# A nanobody against clostridial holo-[acyl-carrier-protein] synthase

The target is holo-[acyl-carrier-protein] synthase from Clostridia: MIYGIGVDTTSVSRIEKSMKSDSFMRRVFGADELCMFEKKNYSAETVAANFAAKEALSKALGCGIMGFSLCEAQALRGENGVPYYKLSGKLEETIKEKKLRCLLSLTHEGGFATAFAVLEEEEN

The starting nanobody, numbered sequentially along its chain, is: QVQLQESGGGLVQAGGSLRLSCAVSGITVSTYDMYWYRQAPGKQRELVAIIFDDGGTFYADSAKGRFTISRDNTKNTVYLQMDNLKPEDTAVYYCNAEVDDEQYWGQGTQVTVSS

Predicted structure:
Amino acid sequence: MIYGIGVDTTSVSRIEKSMKSDSFMRRVFGADELCMFEKKNYSAETVAANFAAKEALSKALGCGIMGFSLCEAQALRGENGVPYYKLSGKLEETIKEKKLRCLLSLTHEGGFATAFAVLEEEEN
Amino acid sequence: QVQLQESGGGLVQAGGSLRLSCAVSGITVSTYDMYWYRQAPGKQRELVAIIFDDGGTFYADSAKGRFTISRDNTKNTVYLQMDNLKPEDTAVYYCNAEVDDEQYWGQGTQVTVSS
């Protein structure tokens, strides 16, 4: 059963400007994300996609969850570049308590990055 | 006890300006990252702006150089200056603080932009 969905589109150029702020990078992104960005030479498209992923997840959570630290929702890449969420902190506790699975899809086009999040109820 | 209280909302014509205020007690605003979110009728809550503890800022695409987040440390207050307002900016605007893994929210202030 689908609990919620969220979509966010983020301007790559706006993110590129924000990337010049150490506070933006340190406060918005988690350690695993920063490590991934370094390996990708801080591609603004990758950073924008990861930011969009956090916003998409926030939207998918809806009015049942007021908010979370953006760095608690890390967007990483697995086998064959398939994106996924790695959750931590209070966000992780809430997702586990609600028995949800978080799914993620990402795309880049025309100077924008788009993230699509699906929250799915786990079967016992 | 951390408390946030928004004010400054109201009805304004398209092209107009408003300044929202978020009065904060229980913490010092310069010590924490402060956020503005908004939620339009029938839509999900979305981030508008961040002011970080070092004074750096971030703006969501929806703000598009029209909004400015700031703070006054002597009044312990965070502001959102909104210029060139459009009907799509109609929403309840929320102030938010993250303090030691806890999220604190105000009750929101309504902004209505008429055409």

Every structure and outcome here is a computer prediction, with nothing measured in a lab.

## The CDR2 and CDR3 loops

Is D101→N, in the binder's CDR3, likely to improve, impair or maintain binding?

Result: It likely maintains binding, so the starting design remains the baseline. D101 sits near the target's E72, which is also negative. Asparagine removes that pairing and only grazes the target's S69, E72 and K90, suggesting that the repulsion costs little.

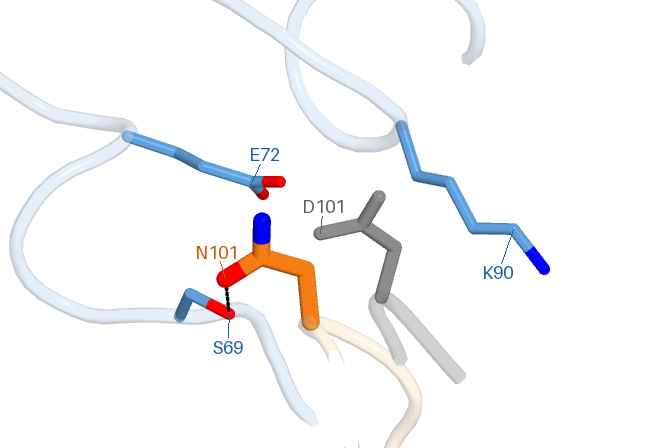
D101→N near the target's S69, E72 and K90, with the old side chain in gray, the new one in orange and target residues in blue. In every panel, a dashed line is a polar contact in that particular model; the text goes by what most predictions agree on, which may be fewer bonds.

What does D54→A, in CDR2, do to predicted affinity?

Result: It lowers it sharply, and the mutation is dropped. D54 hydrogen-bonds to the target's S23, which alanine's methyl group cannot do. The mutant has no reliable modelled placement on the target, so the aspartate may help anchor the loop.

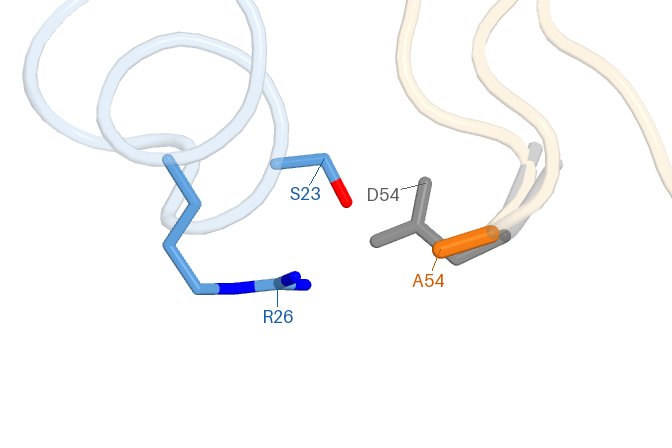
D54→A, overlaid on the baseline's pose, with the target's S23 and R26.

Is predicted binding preserved, improved or reduced after D53→G, also in CDR2?

Result: It is improved, and this mutant becomes the baseline. D53 forms a salt bridge with the target's R27, whereas glycine makes no consistent contact. The contacts do not explain the gain, though glycine may let the loop bend more comfortably.

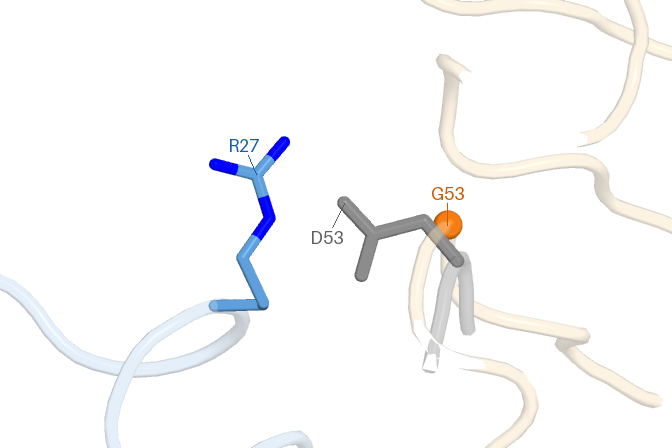
D53→G beside the target's R27.

For predicted binding, is the CDR2 mutant F58→M an upgrade or a downgrade?

Result: It is a downgrade, and F58 stays. The phenylalanine ring rests against the target's I15, S18, F24 and F51, all in helices. Methionine keeps F24 and F51 but loses I15 and S18, so a flexible chain seems to fill this site less well. A new backbone hydrogen bond between the binder's A60 and the target's R14 does not make up the difference.

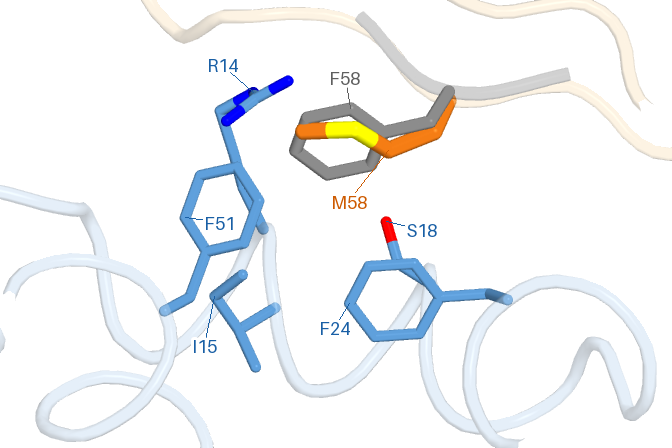
F58→M among the target's R14, I15, S18, F24 and F51.

Would you expect G56→T, in CDR2, to strengthen binding, weaken it or leave it alone?

Result: Predicted binding is about the same, and the baseline keeps G56. Glycine has no lasting contact here, while threonine hydrogen-bonds to S21 in a target loop. The new bond may simply replace one that each partner could make with water.

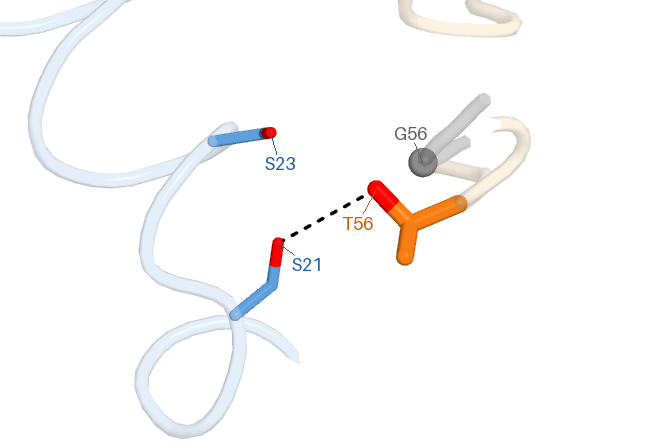
G56→T near the target's S21 and S23.

What do F58→H in CDR2 and D101→G in CDR3 together do to predicted affinity?

Result: They raise it, and both join D53→G in the baseline. Histidine keeps a flat ring against the target's F24 and F51, gives up I15, and adds a hydrogen bond to S18. Glycine removes the negative charge near the target's E72 and only brushes S69 and K90. Since the mutations arrive together, neither can take the credit alone.

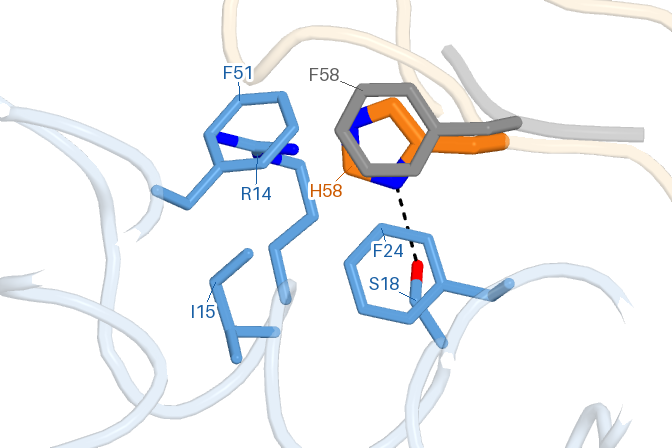
F58→H among the target's R14, I15, S18, F24 and F51.

## The target's helices and the edge near E72

After F52→T in CDR2, is binding expected to be preserved, improved or reduced?

Result: It is predicted to be greatly reduced, so F52 is retained. Its ring lies across the target's S23, F24, R27 and V28, a helical patch offering a broad surface for packing. Threonine is probably too small and polar to cover it, and the mutant cannot be placed with confidence.

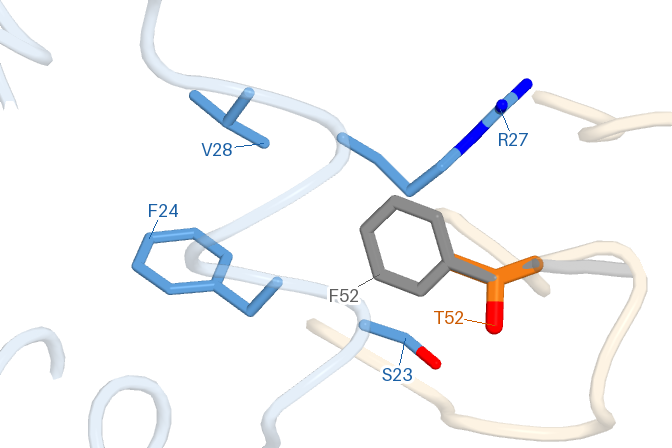
F52→T, overlaid on the baseline's pose, with the target's S23, F24, R27 and V28.

Is G101→I, in CDR3, a predicted upgrade or downgrade?

Result: It is a large downgrade and is discarded. Glycine skims the target's S69 and K90, and isoleucine does no more than skim E72 and K90. The binder's D33 gains packing against the target's R27, but nothing in these contacts accounts for the loss. A branched, greasy side chain may constrain the loop while finding nowhere to bury itself.

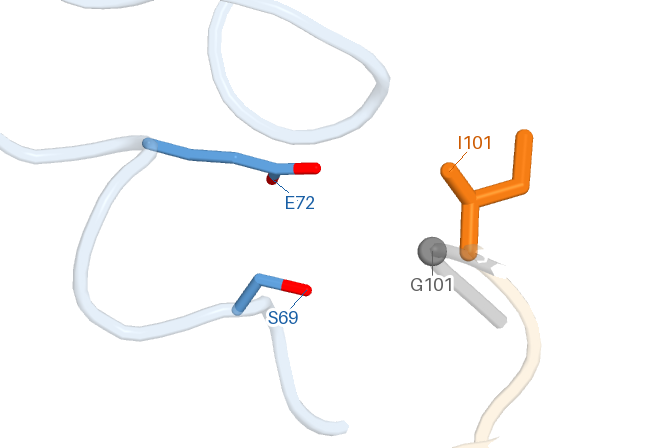
G101→I near the target's S69 and E72.

Is H58→M, in CDR2, likely to help binding, hurt it or make no difference?

Result: It likely hurts a great deal, and H58 stays. Methionine still lies against the target's F24 and F51 but loses the hydrogen bond to S18. It has now fared worse than both phenylalanine and histidine, each of which has a ring and reaches S18.

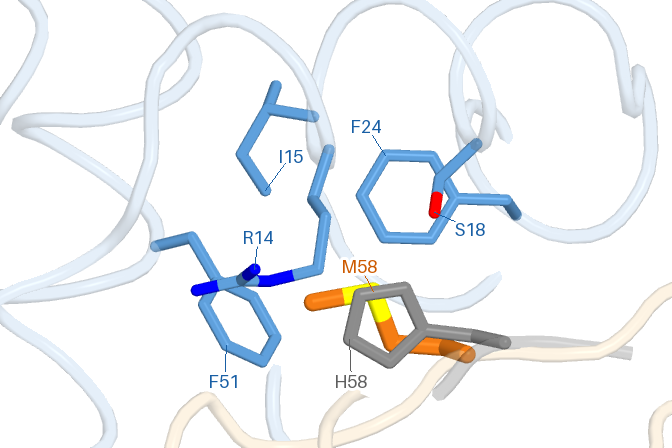
H58→M among the target's R14, I15, S18, F24 and F51.

What happens to predicted affinity when D54→H in CDR2 is combined with G101→W in CDR3?

Result: It falls steeply, and neither mutation is kept. Histidine replaces the aspartate that bonds to the target's S23, and tryptophan puts a large ring where glycine hardly meets S69 and K90. No dependable pose emerges, so there are no new contacts to read. Either mutation could be responsible, as both positions have already proved sensitive.

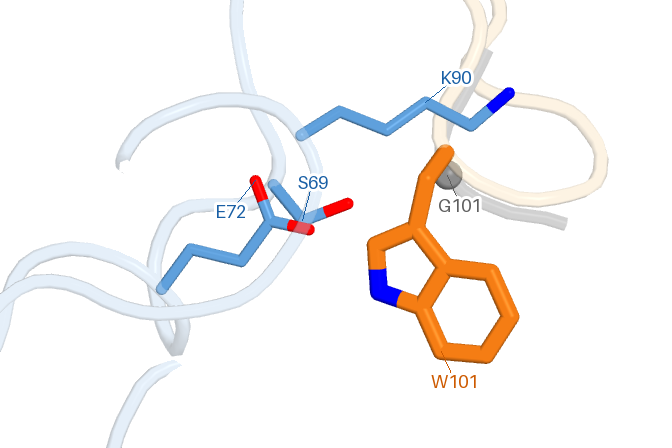
G101→W, overlaid on the baseline's pose, with the target's S69, E72 and K90.

Does H58→L, in CDR2, preserve, improve or reduce modelled binding?

Result: It reduces it greatly, leaving the baseline unchanged. Like methionine, leucine keeps the target's F24 and F51 but cannot form histidine's hydrogen bond to S18. Hydrophobic contact with those aromatic residues appears to be insufficient by itself.

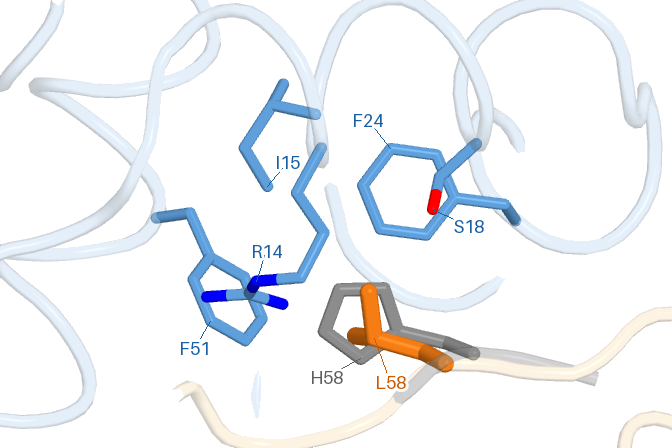
H58→L among the target's R14, I15, S18, F24 and F51.

For predicted binding, is the CDR2 mutant F52→S a step up or a step down?

Result: It is a long step down, and F52 again stays. Serine has little surface to offer the target's S23, F24, R27 and V28, and this mutant also lacks a trustworthy pose. With the threonine result, this suggests that the patch needs a large nonpolar side chain.

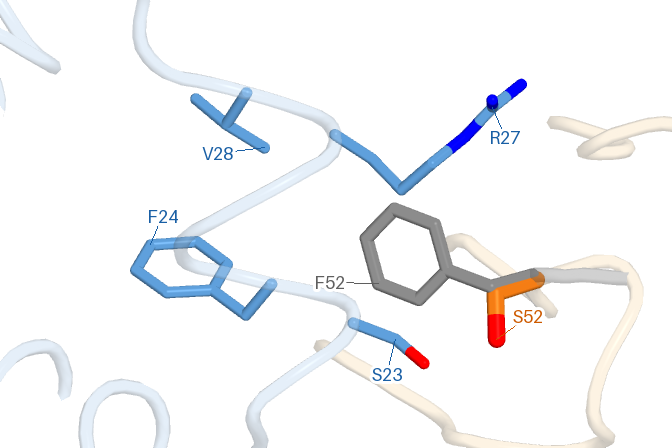
F52→S, overlaid on the baseline's pose, with the target's S23, F24, R27 and V28.

Should G101→V, in CDR3, improve, impair or maintain binding?

Result: It likely impairs binding severely and is not adopted. Glycine's faint contact with the target's S69 and K90 gives way to no regular contact at all, which seems too small a change to explain the drop. Valine and isoleucine both branch close to the backbone, unlike the aspartate and asparagine seen earlier, so loop shape may be the cause.

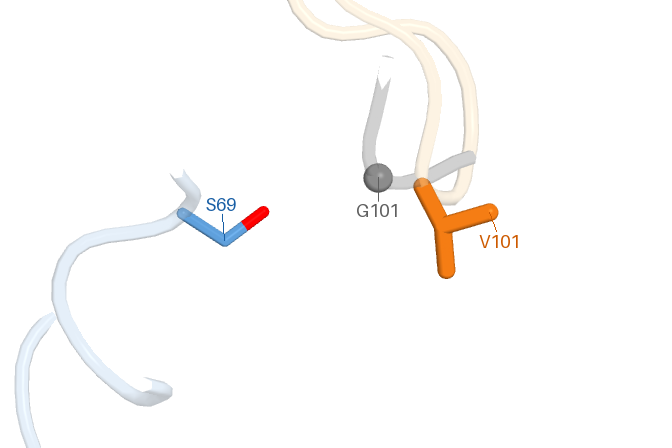
G101→V near the target's S69.

## CDR1 and the surrounding interface

What does D33→G, in CDR1, do to expected affinity?

Result: It lowers the predicted affinity sharply, so D33 is kept. The aspartate forms a salt bridge with the target's R27, which glycine only grazes. New hydrogen bonds, from the binder's D54 to the target's S21 and from the binder's T57 backbone to the target's S18, do not compensate. With D53 already gone, D33 may be the acidic partner that R27 still needs.

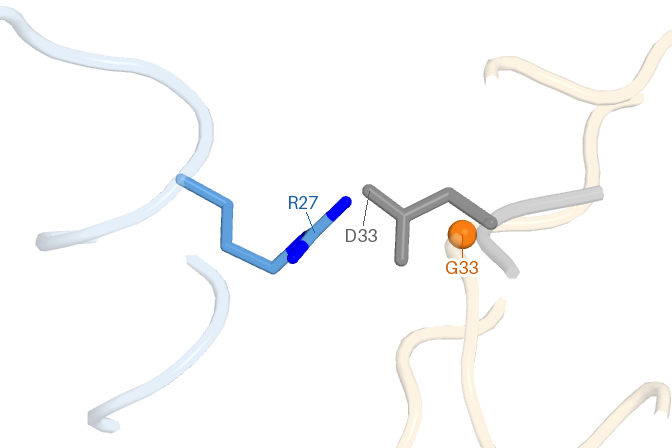
D33→G beside the target's R27.

Is predicted binding preserved, improved or reduced following Y59→D in CDR2?

Result: It is improved, and the mutation enters the baseline. Tyrosine and aspartate each make only marginal contact with the target's R14, while the binder's D61 gains packing against T10 in a target strand. A negative charge near R14 could help, as could a small local shift, but the contacts do not settle the cause.

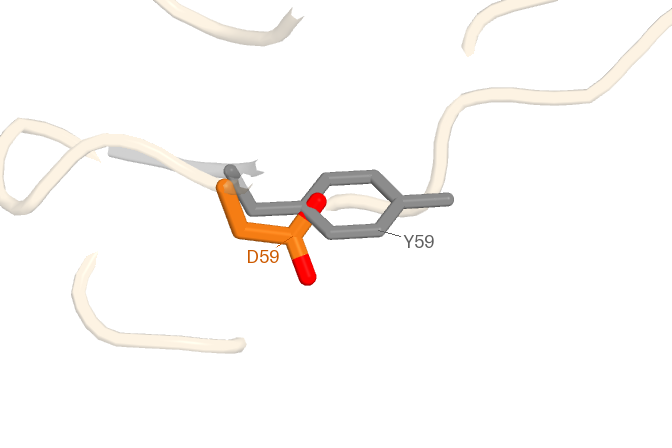
Y59→D, with no target residue close enough to be drawn.

Is the CDR3 mutant E98→D an upgrade or a downgrade in predicted binding?

Result: It is an upgrade and is carried forward. Both side chains hydrogen-bond to and rest against S69 in a target loop, so the contacts alone do not explain it. Aspartate is one carbon shorter and may make the same bond with less flexibility to give up.

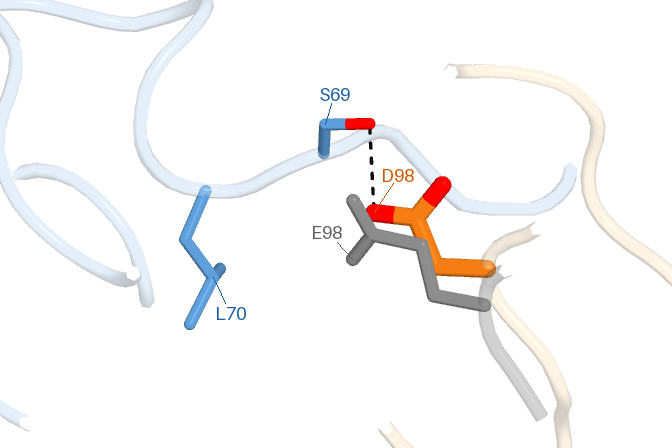
E98→D beside the target's S69 and L70.

Are I50→V and D54→S, both in CDR2, together likely to improve, impair or maintain binding?

Result: They likely impair it greatly, and both are dropped. Valine loses isoleucine's slight contact with the target's L70. Serine keeps the hydrogen bond to the target's S23 but lacks aspartate's charge, and the binder's D59 gains a salt bridge with the target's R14. Lost packing or lost charge could be to blame, and this mutant cannot separate them.

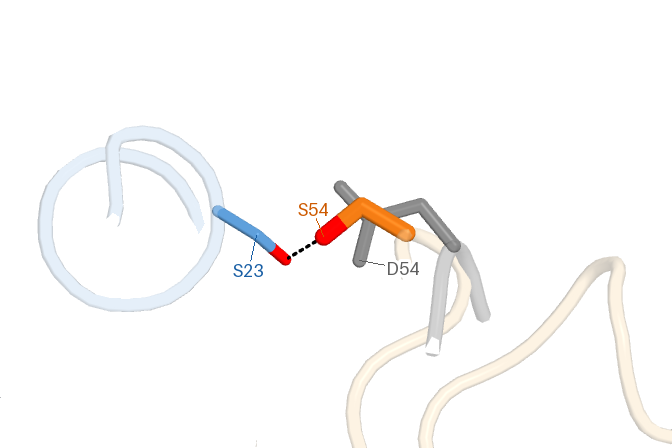
D54→S beside the target's S23.

## What this target wants from a binder

The best design carries D53→G, F58→H, Y59→D, E98→D and D101→G. It is predicted to bind far better than the starting nanobody, with a confidently modelled interface.

Its sequence is: QVQLQESGGGLVQAGGSLRLSCAVSGITVSTYDMYWYRQAPGKQRELVAIIFGDGGTHDADSAKGRFTISRDNTKNTVYLQMDNLKPEDTAVYYCNADVDGEQYWGQGTQVTVSS

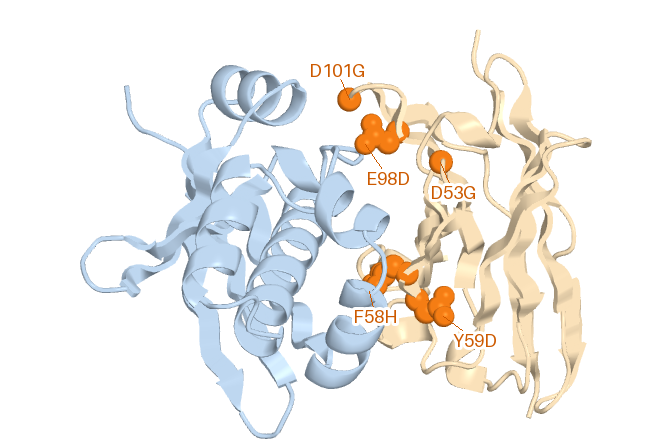
The whole final complex, with the target in pale blue, the binder in pale orange and side chains that differ from the start as orange spheres.

The predictions favor rings against the target's helices. The binder's F52 covers the patch from S23 to V28, and H58 lies against the target's F24 and F51 while hydrogen-bonding to S18. They also favor well-placed aspartates on the binder: D33 paired with the target's R27, D54 bonded to S23, D98 bonded to S69, and D59 near R14. Glycine suits binder position 53 and is favored over branched hydrophobic residues at 101.

Other modelled contacts persist but are never tested by mutation. The binder's Q44, L47 and W105 meet the target's K59, E55 and M66 respectively, and its Q103 rests on G67 and F68. Its D61 and E102 form salt bridges with the target's R14 and K90.

The predictions argue against small polar residues at binder position 52, methionine or leucine at 58, isoleucine or valine at 101, and stripping the acidic side chain from 33 or 54. They also caution against judging by one contact, since a hydrogen bond added at 56 brings no clear benefit, while giving up the salt bridge at 53 accompanies a predicted gain.